# Editing a nanobody against a bacterial CIA30 family protein

Target, a bacterial CIA30 family protein: MGGVSRETVALATIDGRRCVRLTGEVSLENNGGFIQMALDLNREGLLDASAYNGLRLLVRGNGEEYNVHLRTPDTVRPWQSYRASFSAPDEWQEVRLPFAEFQPYRLDTPLDVSRLRRLGLVAIGRPFQADLCVAEVSLY

Starting nanobody, numbered sequentially along the chain: QVQLVETGGGLVQPGGSLRLSCTASGFGIIDLYMTWYRQAPGKQRELVAVINLVTDETNYTDSVRGRFTISRDNTKNMVYLQMNSLKPEDTAVYYCNVSGSKSWGQGTQVTVSS

All structures and binding effects described here are computed, not measured.

## Round 1: G28T

Gly28, in the binder's CDR1, makes a backbone-to-backbone hydrogen bond with target Leu139. In silico, G28T should sharply lower affinity. The variant has no reliable pose, so the cause is uncertain; a side chain branching next to the backbone may disturb that pairing. Gly28 stays.

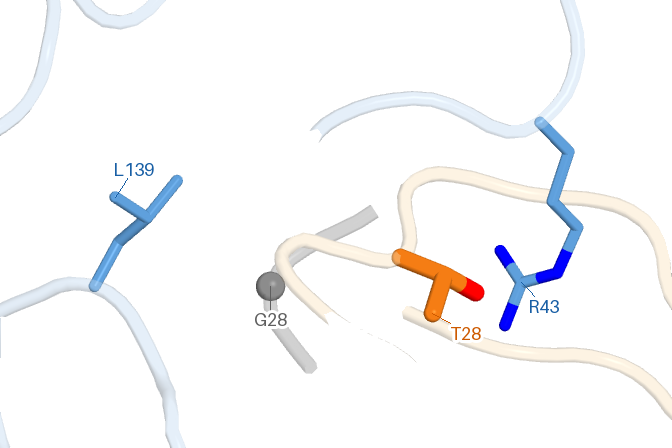
G28T laid onto the earlier pose near target Arg43 and Leu139, with the old side chain gray, the new one orange and target residues blue. The close-ups each come from a single predicted structure, whose polar contacts are dashed; the description keeps to bonds found in a majority of the models.

## Round 2: N52E

In CDR2, binder Asn52 rests against target Leu11 and hydrogen-bonds to the backbone of Val9. With N52E, predicted binding stays about where it was. Glutamate keeps the Leu11 contact but loses the hydrogen bond, perhaps offset by binder Val54 reaching target Met37 and Leu39. The edit is dropped.

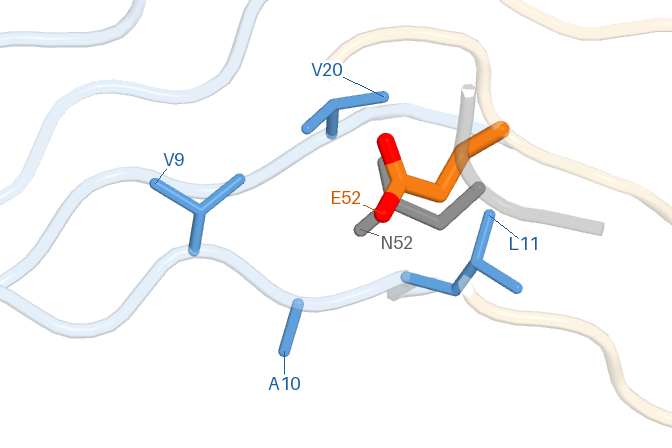
N52E beside target Val9, Ala10, Leu11 and Val20.

## Round 3: Y33L

Binder Tyr33, in CDR1, lies against target Arg18 and hydrogen-bonds to its backbone. For Y33L, the model expects binding to hold roughly steady. Leucine trades that bond for packing across target Leu11, Arg18, Cys19 and Val20, while binder Asp31 loses its salt bridge to target Arg43. Gains and losses seem to cancel, and Tyr33 remains.

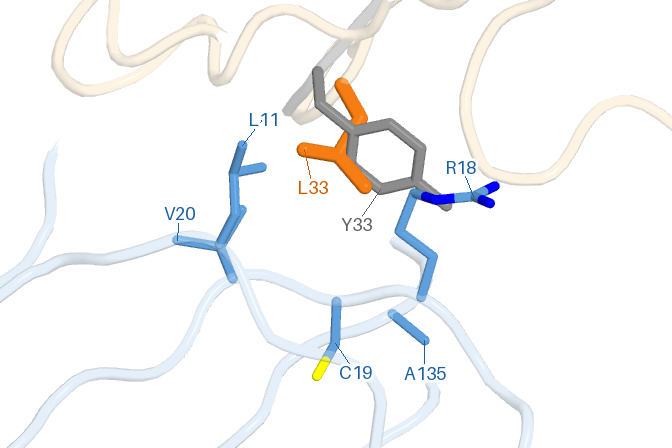
Y33L among target Leu11, Arg18, Cys19 and Val20.

## Round 4: V54A

Val54, in the binder's CDR2, packs against target Val9. Swap in V54A and the nanobody is predicted to be a much weaker binder. Alanine only grazes Val9, suggesting that this nonpolar surface needs a larger side chain to cover it. Valine is retained.

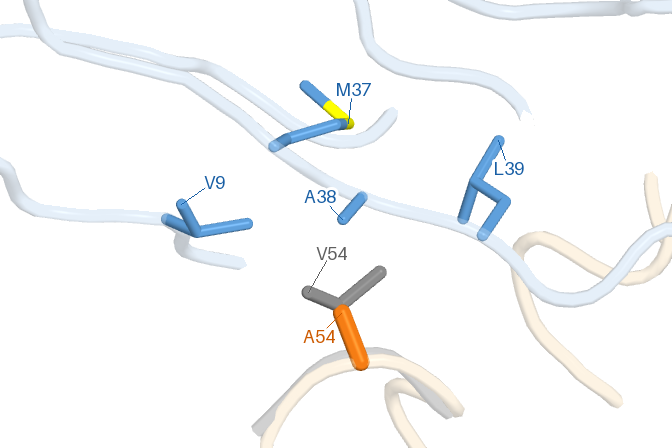
V54A near target Val9, Met37, Ala38 and Leu39.

## Round 5: L32F

Binder Leu32, in CDR1, sits against target Leu39, Val134, Glu136 and Val137. If L32F is applied, computed binding goes down. The ring reaches target Val20, Met37, Leu119 and Leu121 but leaves Val134 and Glu136, and the hydrogen bond and salt bridge to Arg43 disappear. The extra bulk probably shifts the loop, so the edit is discarded.

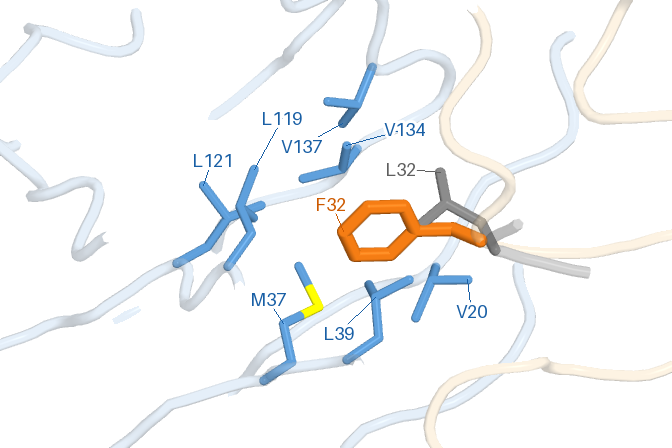
L32F among target Val20, Met37, Leu39, Leu119, Leu121, Val134 and Val137.

## Round 6: Y33W/V54Y

These edits enlarge binder Tyr33, which contacts target Arg18, and binder Val54, which contacts target Val9. For Y33W/V54Y, we'd expect binding to be far weaker than that of the best design so far. No dependable pose emerges. Crowding is plausible, but neither edit can be blamed individually, and neither is kept.

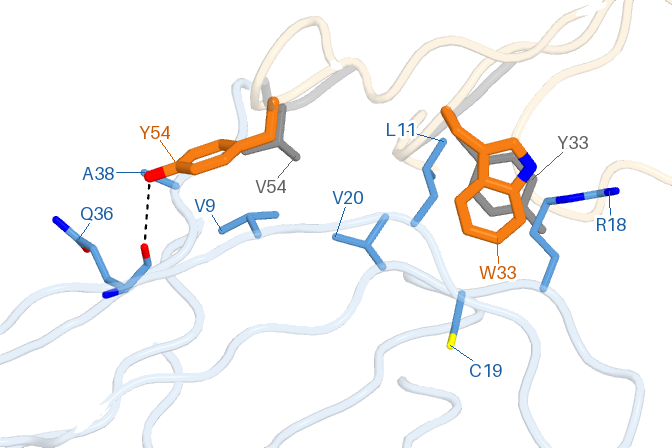
Y33W/V54Y near target Val9, Leu11, Arg18, Val20 and Ala38.

## Round 7: F27Y/V54I

Binder Phe27, in CDR1, leans on target Leu47, and binder Val54 on target Val9. In silico, F27Y/V54I should raise affinity. Tyr27 keeps the Leu47 contact, while Ile54 extends from Val9 to Met37 and Leu39. Fuller coverage of this hydrophobic patch may explain the gain, although the edits are not tested separately. Both enter the best design so far.

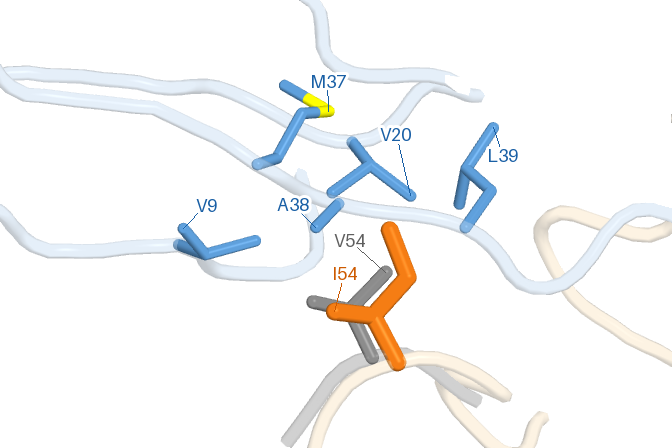
V54I beside target Val9, Val20, Met37 and Leu39.

## Round 8: D31P

Binder Asp31, in CDR1, initially pairs with target Arg43 but has no steady contact in the best design so far. With D31P, modelled binding gets better. Proline merely brushes target Leu39, yet binder Ile30 now reaches Leu139, Tyr33 reaches Leu11 and Ile54 reaches Val20, while a few other contacts lapse. Proline restricts the backbone and may hold the loop in a favorable shape. D31P is carried forward.

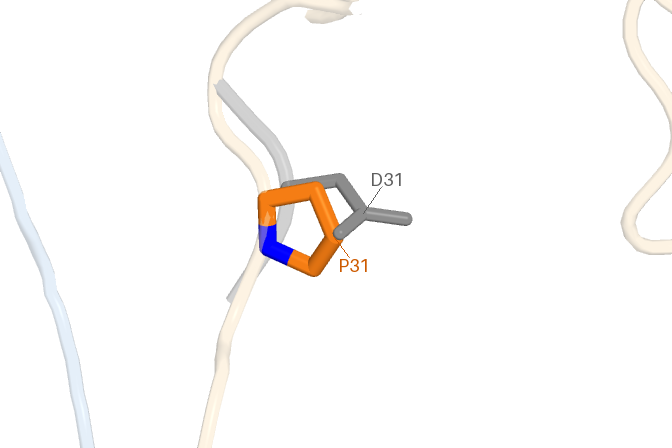
D31P, with no target residue close enough to be drawn.

## Round 9: V50I/T55I

In CDR2, binder Val50 touches target Leu11, and binder Thr55 touches target Val9. For V50I/T55I, the model expects little change in binding. Both isoleucines keep those partners, and Ile50 also meets target Arg18. The added bulk seems tolerated without being useful, and the pair is set aside.

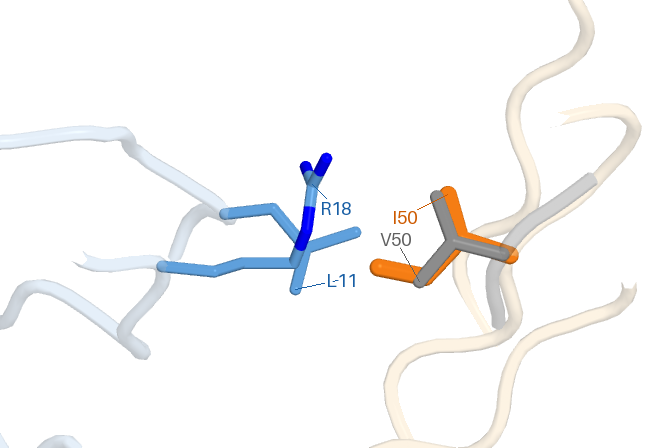
V50I beside target Leu11 and Arg18.

## Round 10: N52F

Binder Asn52 now contacts only target Leu11. Swap in N52F and the predicted result is a far weaker binder. Phenylalanine packs against target Ala10 and Leu11, so the contacts do not explain the drop. Since glutamate is tolerated in round 2, the site may prefer a polar or less bulky side chain. Asn52 stays.

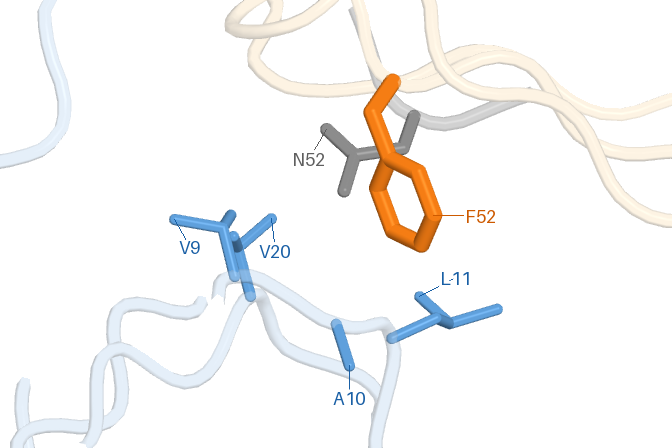
N52F near target Val9, Ala10, Leu11 and Val20.

## Round 11: T55N

Binder Thr55 rests against target Val9. If T55N is applied, predicted binding goes up. Asparagine hydrogen-bonds to the Val9 backbone, and binder Glu57 regains packing on target Ala10 and Leu11 that lapsed in round 8. An amide probably suits this stretch of strand by satisfying a backbone polar group, which the isoleucine side chain of round 9 cannot do. T55N joins the best design so far.

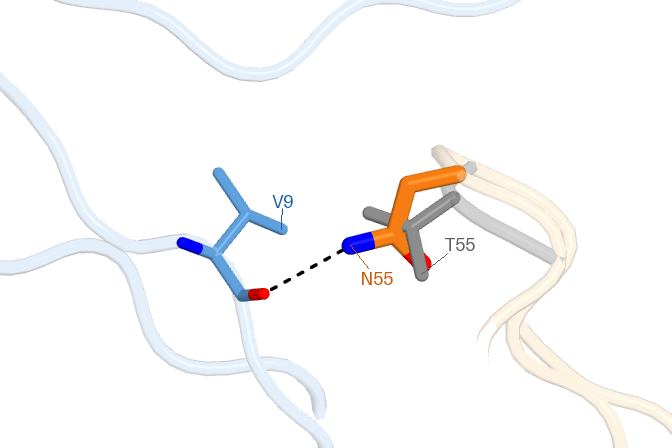
T55N beside target Val9.

## Round 12: G28W/I54F

Binder Gly28 pairs with the backbone of target Leu139, and binder Ile54 covers target Val9, Val20 and Met37. For G28W/I54F, we'd expect binding on par with the best design so far. Trp28 preserves the backbone bond and lies against target Tyr52 and Ser138. Phe54 leaves Val9 but adds Ala38 and Leu39. Both rings evidently find room, though one edit could mask the other's effect. Neither is adopted.

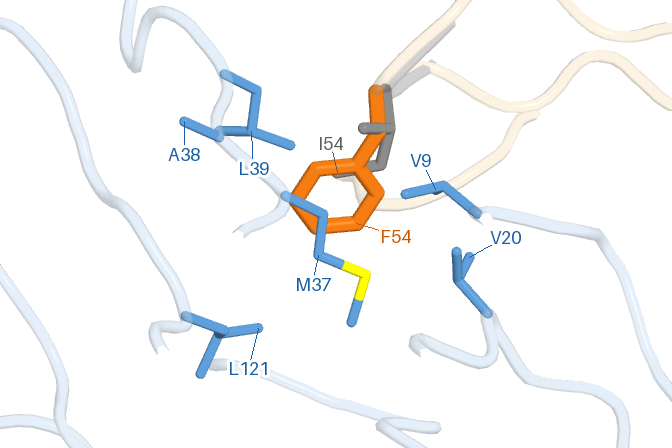
I54F among target Val9, Val20, Met37, Ala38 and Leu39.

## Round 13: L32V

Binder Leu32 now nestles against target Val20, Val134, Glu136 and Val137. In silico, L32V should greatly lower affinity. The nanobody takes a different pose, with Val32 against target Leu39 and Leu41. Valine is probably too short to anchor the original site, where phenylalanine seems too bulky. Leucine is retained.

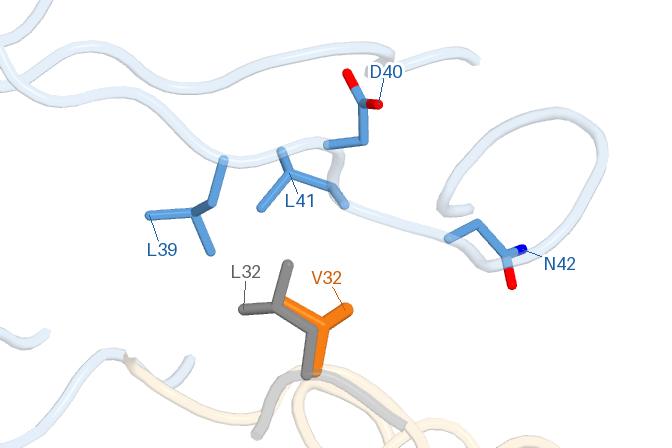
L32V near target Leu39, Asp40, Leu41 and Asn42, with the old binder laid onto the new pose.

## Round 14: I30S

Binder Ile30, in CDR1, packs against target Leu41, Val137 and Leu139, and its backbone hydrogen-bonds to that of Val137. With I30S, computed binding gets worse. Serine bonds instead to the backbone of target Asp40, binder Ile29 moves onto Leu41 and Val137, and Gly28 loses its bond to Leu139. Without its hydrophobic anchor, the loop appears to slip out of register. Ile30 stays.

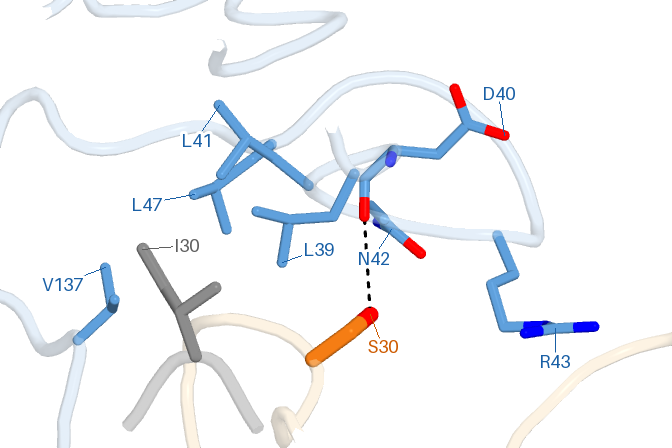
I30S near target Leu39, Asp40, Leu41 and Val137.

## Round 15: G28S

Binder Gly28 meets the target through its backbone bond to Leu139. For G28S, the model expects binding to stay about level. Serine preserves the bond and touches target Tyr52. As with tryptophan, the added contact brings no evident benefit, suggesting that the backbone does the work here. The edit is not kept.

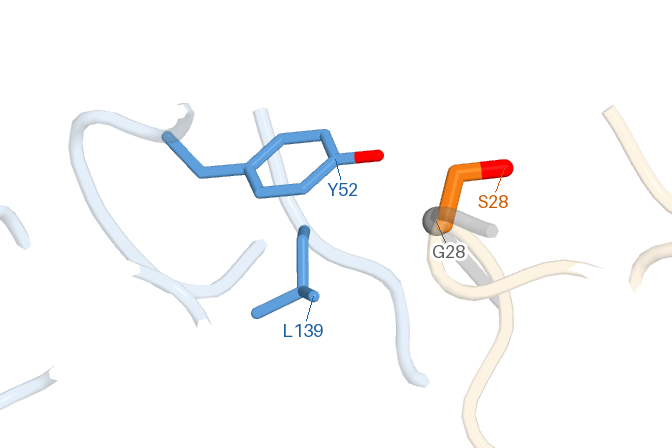
G28S beside target Tyr52 and Leu139.

## Round 16: G28D

This edit places a negative charge at binder Gly28, the backbone partner of target Leu139. Swap in G28D and the nanobody is expected to bind far more weakly. No trustworthy pose is found. Size alone is an unlikely cause, since tryptophan fits; a carboxylate may be costly to bury near target Tyr52 and Leu139. Glycine remains.

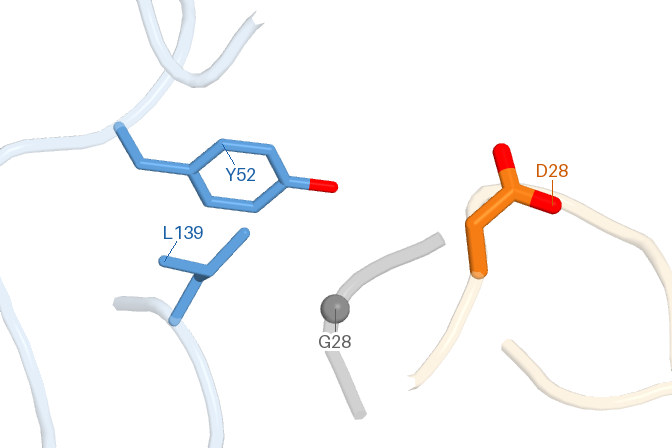
G28D laid onto the earlier pose near target Tyr52 and Leu139.

## The design with F27Y/D31P/V54I/T55N

The best design overall comes from round 11 and is predicted, with a confidently modelled interface, to bind far better than the starting nanobody.

Final sequence: QVQLVETGGGLVQPGGSLRLSCTASGYGIIPLYMTWYRQAPGKQRELVAVINLINDETNYTDSVRGRFTISRDNTKNMVYLQMNSLKPEDTAVYYCNVSGSKSWGQGTQVTVSS

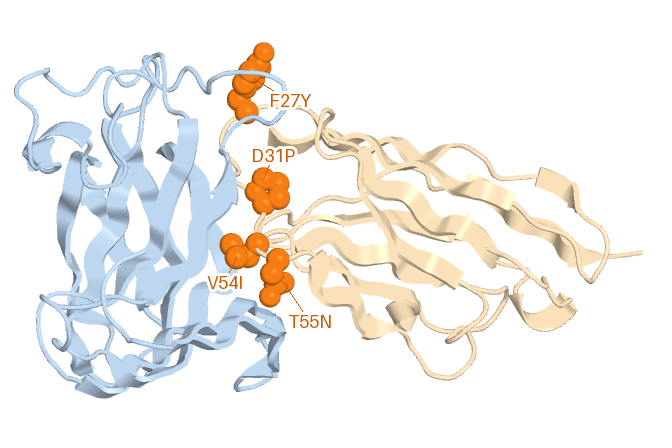
The final complex, with the target pale blue, the binder pale orange and side chains that differ from the start as orange spheres.

## What this target wants from a binder

The predictions favor a binder that covers the target's hydrophobic strand residues while hydrogen-bonding to their backbone, mainly through CDR1 and CDR2.

In CDR1, binder positions 28 and 30 pair with the backbones of target Leu139 and Val137. Glycine suffices at 28, and serine is tolerated. Position 30 favors a hydrophobic anchor such as isoleucine, 31 favors proline over aspartate, and 32 favors leucine against target Val20, Val134 and Val137. Tyrosine or leucine serves at 33, beside target Leu11 and Arg18.

In CDR2, position 54 favors a substantial nonpolar side chain over target Val9, Val20 and Met37; isoleucine, introduced together with Tyr27, fills that role. Position 55 favors asparagine bonded to the Val9 backbone, while binder Val50, Asn52 and Glu57 surround target Leu11.

The predictions argue against threonine or aspartate at binder position 28, serine at 30, valine or phenylalanine at 32, phenylalanine at 52, alanine at 54, and the Y33W/V54Y pair. Added contacts alone are a poor guide: what appears to count is a side chain that fits its site and preserves the backbone pairing around it.